Biochemist: The site on p77 mixes exposed hydrophobic side chains with charged ones. How does a small helical binder cover the first kind without burying the second unpaired?

The target sequence is: MTEGQWCITKDNDDWMSAPGFDSKEEAVALAPKLLLLSSSQKFWVGRAVQAASHLGADLVSDALENHASDEGPDGCDGSNLTTEAHAELEALLDAWAKKHDVRPLWFDIEEEEEHVAPALHLFVDDDGNAYAARDLDHAKELWTADTGQPAEEAGDWQSIPDEREITIRDDEGTVTKRAGDWANEAFEPGCIGGDNY

The starting 88-residue minibinder is: MSEEKIERIMEALREIASRYSSLGEDVLEEFYELIAAEPDLGPDELLDRLRRLFRRYYRGRLFDEDYSEEYRDLMVQLLIAVYQLARR

Folding the sequences together gives this model.
Amino acid sequence: MTEGQWCITKDNDDWMSAPGFDSKEEAVALAPKLLLLSSSQKFWVGRAVQAASHLGADLVSDALENHASDEGPDGCDGSNLTTEAHAELEALLDAWAKKHDVRPLWFDIEEEEEHVAPALHLFVDDDGNAYAARDLDHAKELWTADTGQPAEEAGDWQSIPDEREITIRDDEGTVTKRAGDWANEAFEPGCIGGDNY
Amino acid sequence: MSEEKIERIMEALREIASRYSSLGEDVLEEFYELIAAEPDLGPDELLDRLRRLFRRYYRGRLFDEDYSEEYRDLMVQLLIAVYQLARR
């Protein structure tokens, strides 16, 4: 992760440490594919900034106040630290930290933006293969990429209503879900199988 | 991709998998053999290969609610790392 890169997450409270993207537009475009987002699932992009140092004179004045609270008489002031002394200490700590490269070793996230993954639906080609895609034209593009044939060679397509149950079978068993749920769980736009729609 | 780039990718993927108690180690061994044999694969092709390998090893577990979230989290982290490292 590098300062200024754009990170992606499906949970705004949990930013992954994976490498970021050089542009926001790229992060937004790739997030649904890389985060394995369901259809219309929320996600966030955010910009990595090096964590701000908290090393400053306030740390010292807070420690003096805490020491007085713990060990001093009730109502005792923590110190006689003047505004001028505080400013001088601030400058000394800043110079010392820069000289020795004393800094936080993590990145914070700023400029967070909420986005929504594209809605996906199921479309079935003439051979019975089911495609998770945004719309019929997108499904035909995916089919063309898979087969190497122009879209007009695919024959008749069917748009599957989201509420229709579709069963996918493999060597491990069978699973029946609504077409909308299959589209939501698709790893990416593309063919998800072709058994019993 | 150069041999050095392949080794950097695999080192990063193994580090990620180690955070999951080495879950996915067998997938990564087979993935290494695959990309060593086909070094010309681009980032999107590498994603597809890794995804297919992961699904082959964990297909039943991906549909088992008790385990699916951990396997999905690992796969997501591996996919992001592969894509980012391969395209650079």

Structural biologist: Every structure and effect here is computed, with no experimental confirmation. Initially, binder helices 3 and 4 cover the target's Leu34 and Leu36, with salt bridges to its Glu26, Lys33 and Glu188. Each round mutates the parent, the best binder so far.

Biochemist: Binder Glu33, in helix 2, has no steady contact, while Arg51, in helix 3, pairs with target Glu188. Binding after Glu33→Arg + Arg51→Met?

Structural biologist: Up, by prediction, so this becomes the parent. Arg33 stays unengaged, while Met51 packs on target Leu36 and Phe187. Hydrophobic cover may outweigh the salt bridge, though the mutations aren't separated here.

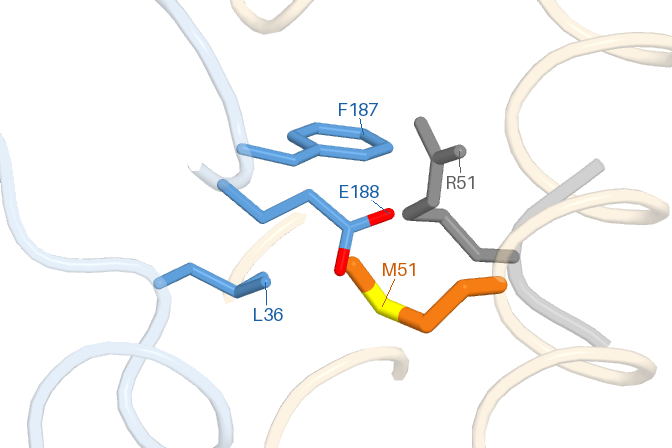
Arg51→Met near target Leu36, Phe187 and Glu188, with old side chains gray, new ones orange and target residues blue. Here and below, any dashes link polar atoms that lie close in one sampled model; the text follows the consensus of the predictions, so the two can differ.

Biochemist: Binder Arg59 has no steady partner; Arg87, in helix 4, bonds to the target's Gly20 backbone and Glu26. Does Arg59→Asp + Arg87→Leu damage the interface?

Structural biologist: Yes, binding likely suffers, and the parent stays. No reliable pose emerges. Leucine cannot replace those polar bonds, but either mutation could be responsible.

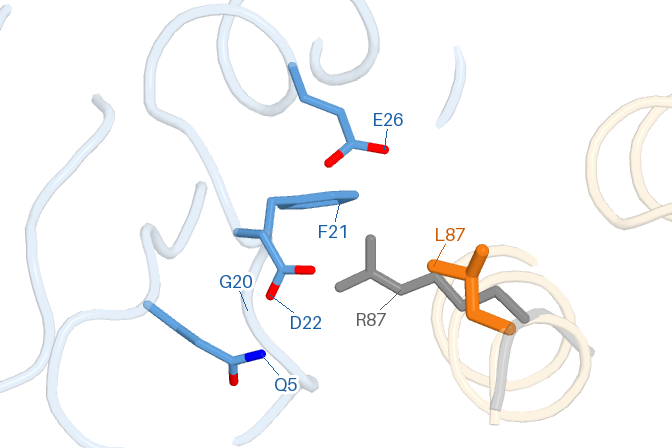
Arg87→Leu, overlaid on the parent's pose near target Gly20, Asp22 and Glu26.

Biochemist: Gln84, in helix 4, hydrogen-bonds to the backbone of target Pro19 and Gly20 and touches Phe21. Would Gln84→Phe hurt?

Structural biologist: No, it should help greatly, and it carries forward. The binder shifts, and Phe84 lies against all three residues. An aromatic face probably suits the proline ring and exposed glycine.

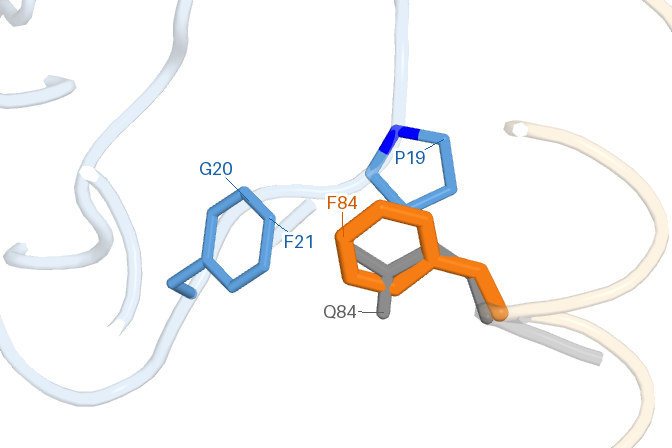
Gln84→Phe beside target Pro19, Gly20 and Phe21.

Biochemist: Leu47, in helix 3, touches target Lys33 and Leu34; Met51 touches Leu36, Phe187 and Glu188; Phe84 covers the proline loop. Binding after Leu47→Val + Met51→Arg + Phe84→Met?

Structural biologist: Down, in the prediction. Val47 keeps its partners, Arg51 pairs with target Glu188 but leaves Phe187, and Met84 misses Gly20. Poorer packing in the shifted pose may explain it.

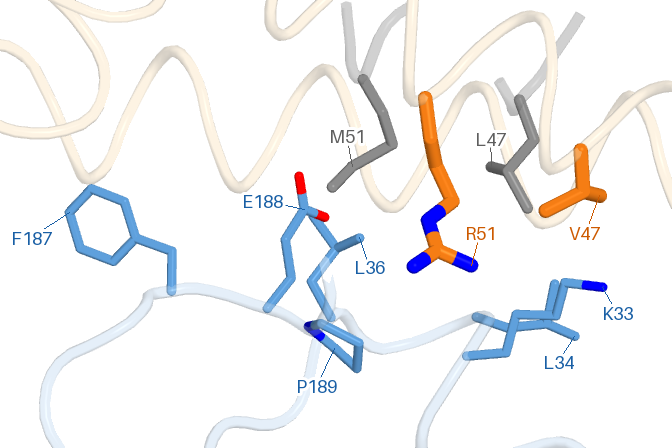
Met51→Arg and Leu47→Val near target Lys33, Leu34, Leu36 and Glu188.

Biochemist: Beside Phe84 and its loop, Arg87 now pairs with target Asp22 and Glu26. Is Phe84→Met + Arg87→His damaging?

Structural biologist: Yes, predicted binding suffers badly. Met84 retains only target Pro19, and His87, shorter and mostly neutral, holds neither acid. Both losses plausibly contribute.

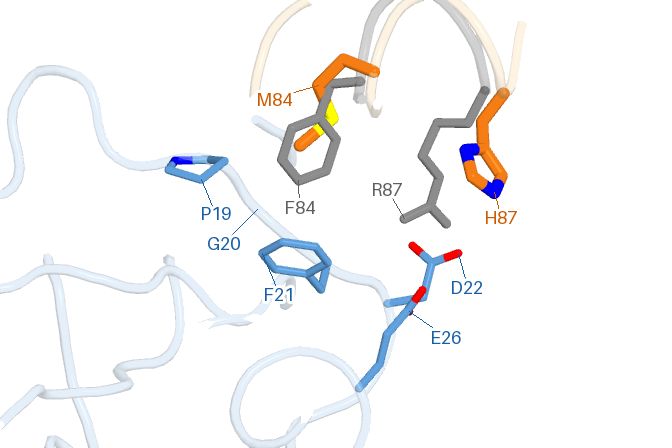
Phe84→Met and Arg87→His near target Pro19, Phe21, Asp22 and Glu26.

Biochemist: Gln77, in helix 4, only grazes target Met16. Would Gln77→Leu hurt?

Structural biologist: Yes, it's predicted to hurt severely. The binder has no dependable placement, which so slight a contact doesn't explain.

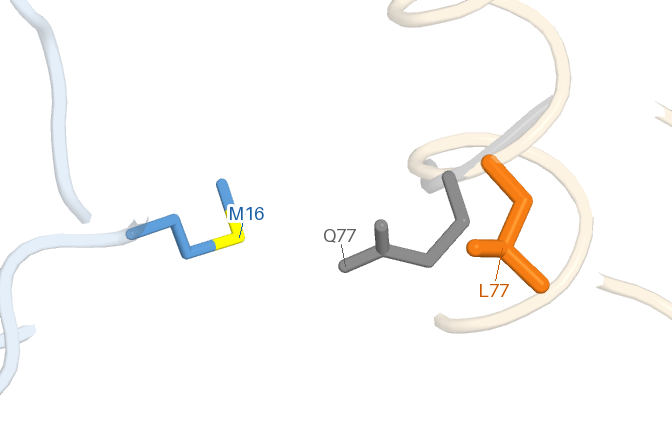
Gln77→Leu, overlaid on the parent's pose beside target Met16.

Biochemist: Binder loop residue Phe63 brushes target Glu185. In helix 4, Arg72 skims Leu36, Glu185 and Phe187, and Leu79 rests on Leu36. Binding after Phe63→Tyr + Arg72→Val + Leu79→Ile?

Structural biologist: Predicted far down. Tyr63 holds nothing steadily, Val72 makes glancing contacts, and Ile79 adds target Leu34. The binder moves, and Met51 loses target Leu36 and Phe187. Two β-branched residues may fit this helix poorly.

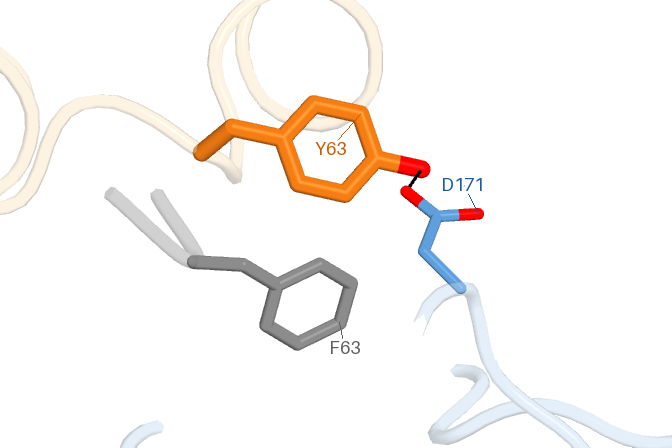
Phe63→Tyr near target Asp171, with the parent overlaid on the new pose.

Biochemist: The parent's Met51 still touches target Leu36, Phe187 and Glu188. Does Met51→Arg alone damage the interface?

Structural biologist: Yes, binding likely weakens. In a shifted pose, Arg51 pairs with target Glu188 but abandons the hydrophobic pair and approaches Lys33. Lost packing and charge repulsion probably outweigh the bridge.

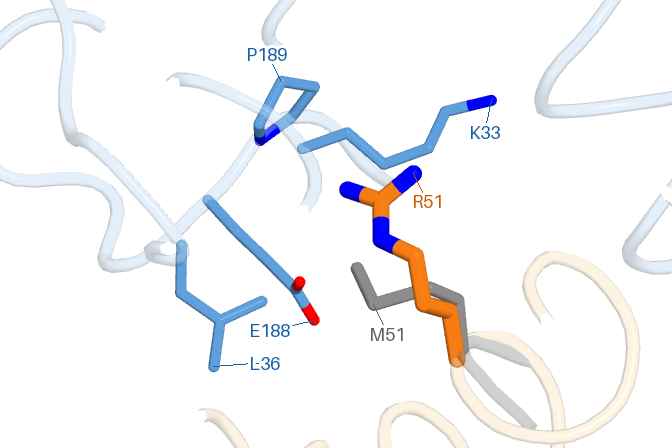
Met51→Arg near target Lys33, Leu36 and Glu188.

Biochemist: Arg59 now bonds to the target's Ile192 backbone, Leu79 touches Leu36, and Ile80 grazes Met16, Ala18, Leu34 and Leu35. Would Arg59→Leu + Leu79→Trp + Ile80→Phe hurt?

Structural biologist: Yes, the expected loss is large, with no trustworthy pose. Two bulky rings may crowd the interface, and Leu59's side chain cannot hydrogen-bond.

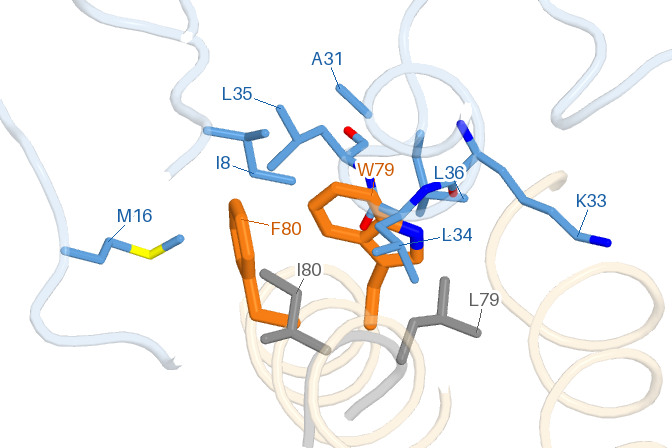
Ile80→Phe and Leu79→Trp, overlaid near target Met16, Leu34, Leu35 and Leu36.

Biochemist: Near those same Leu79 and Ile80 contacts, binder Tyr83 bonds to target Glu26 and covers Leu30 and Leu34. Binding after Leu79→Met + Ile80→Asn + Tyr83→Ile?

Structural biologist: Sharply down, as modelled, and the docking is uncertain. Asparagine brings polarity to a greasy patch and isoleucine lacks tyrosine's hydroxyl, but blame can't be apportioned.

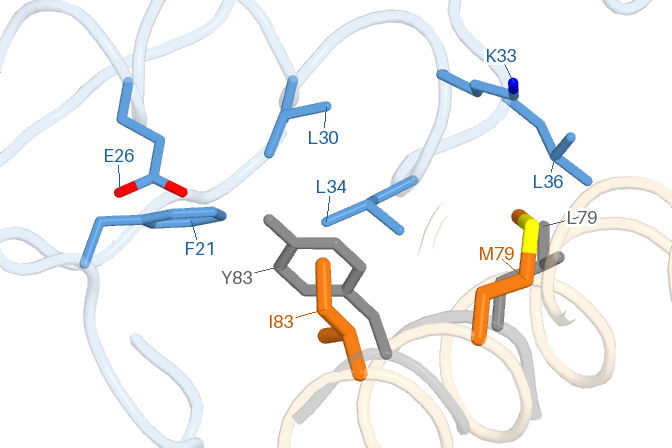
Tyr83→Ile and Leu79→Met, overlaid near target Glu26, Leu30, Leu34 and Leu36.

Biochemist: Leu47 lies against target Lys33 and Leu34. Does Leu47→Val by itself do damage?

Structural biologist: No, binding likely holds, though the parent stays. Valine reaches both partners, so a smaller hydrophobe seems sufficient.

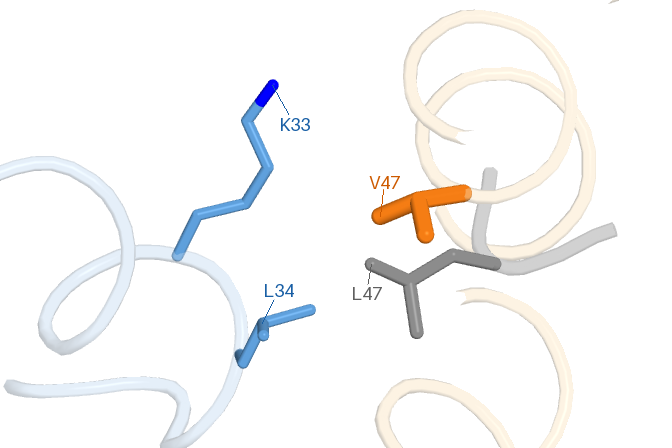
Leu47→Val beside target Lys33 and Leu34.

Biochemist: Tyr58, in helix 3, has no lasting target contact. Would Tyr58→Phe hurt?

Structural biologist: No, likely no real effect, and it isn't kept. Phe58 is equally unengaged, so the hydroxyl seems dispensable in this pose.

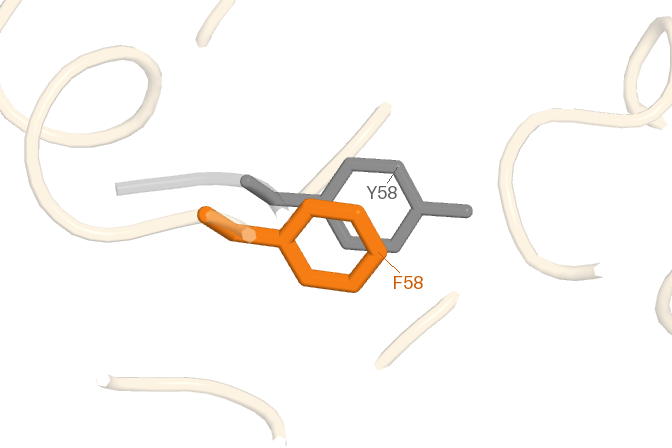
Tyr58→Phe, with no target residue near enough to draw.

Biochemist: In helix 3, Arg55 touches target Phe187 and pairs with Glu188, while Gly60 has no steady partner. Phe63 brushes target Glu185. Binding after Arg55→Lys + Gly60→Tyr + Phe63→Arg?

Structural biologist: Up, in the model, making a new parent. Lys55 keeps the salt bridge and bonds to the target's Ala186 backbone. Tyr60 packs on target Glu172 and Val175 and hydrogen-bonds to Asp170 and the Gly173 backbone. Arg63 is unengaged. The pose shifts, bringing binder Phe54 onto target Leu36 and Phe187. The wider footprint probably helps, though no mutation is isolated.

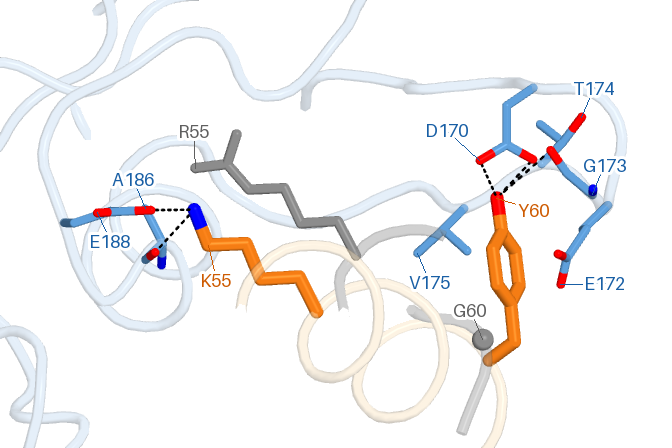
Gly60→Tyr and Arg55→Lys near target Asp170, Gly173, Val175, Ala186 and Glu188.

Biochemist: Met51 now sits on target Lys33 and Leu36. Does Met51→Arg damage this interface?

Structural biologist: Yes, binding likely suffers greatly. Arg51 again bridges to target Glu188 while crowding Lys33, and binder Phe54 loses its packing. A neutral side chain seems to fit better.

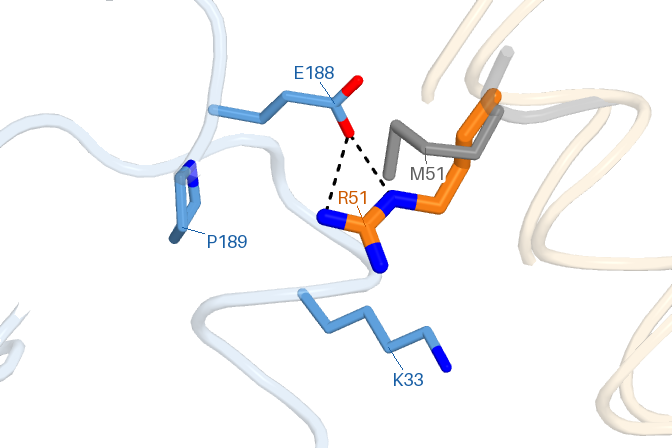
Met51→Arg near target Lys33, Glu188 and Pro189.

Biochemist: Leu62, in the binder's loop, touches nothing consistently. Would Leu62→Arg hurt?

Structural biologist: Yes, it's predicted to hurt. Arg62 pairs with target Glu185 but nears Lys177, and binder Arg56 loses target Glu172. The new bridge apparently doesn't cover those costs.

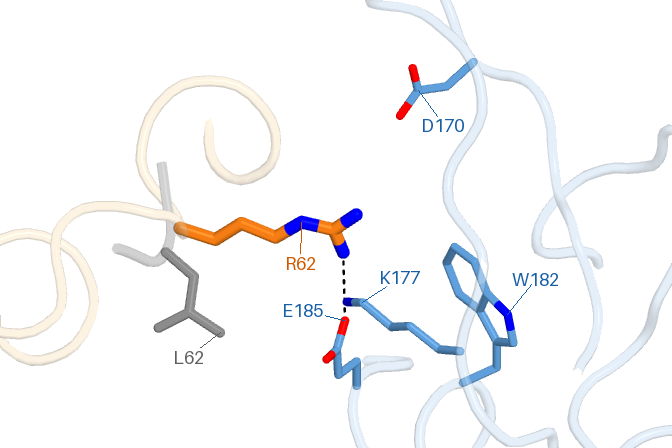
Leu62→Arg near target Asp170, Lys177, Trp182 and Glu185.

Biochemist: In this parent, Tyr58 rests on target Glu185 and Phe187. Binding after Tyr58→Phe?

Structural biologist: Computed far down. Phe58 keeps neither contact, and binder Lys55 and Arg56 lose contacts too. The hydroxyl's role isn't evident, but a mutation tolerated away from the target can apparently matter once that residue joins the interface.

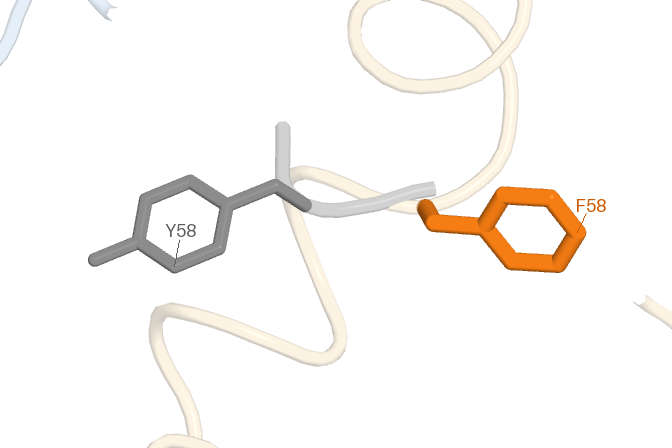
Tyr58→Phe, with the parent overlaid on the new pose and no target residue near enough to draw.

Biochemist: Which design comes out best?

Structural biologist: The one carrying Glu33→Arg + Arg51→Met + Arg55→Lys + Gly60→Tyr + Phe63→Arg + Gln84→Phe. It has a confidently modelled interface and far better predicted binding than the start.

Its sequence is: MSEEKIERIMEALREIASRYSSLGEDVLEEFYRLIAAEPDLGPDELLDRLMRLFKRYYRYRLRDEDYSEEYRDLMVQLLIAVYFLARR

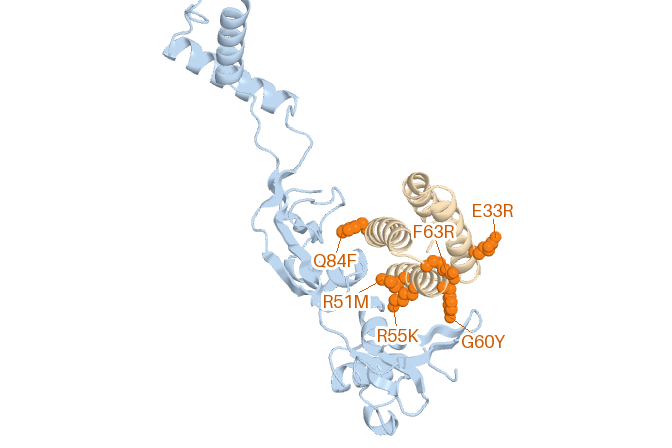
The final complex, target pale blue and binder pale orange, with side chains changed from the start as orange spheres.

Biochemist: So what does this target want?

Structural biologist: The predictions favor hydrophobic cover for its Leu34, Leu36 and Phe187, from binder Met51, Phe54, Leu79 and leucine or valine at 47. They favor aromatics around that center: Phe84 on the target's proline loop, Tyr83 by Glu26, Tyr58 against Phe187 and Tyr60 by Asp170. Binder Lys55, Arg56 and Arg59 supply positive charges for target Glu188, Glu172 and Asp170.

They disfavor arginine at binder positions 51 and 62, where target lysines flank the acids, along with leucine at 77 and, once it meets the target, phenylalanine at 58. Replacing binder Leu79, Ile80, Tyr83 or Arg87 also looks risky, although those change only in combinations.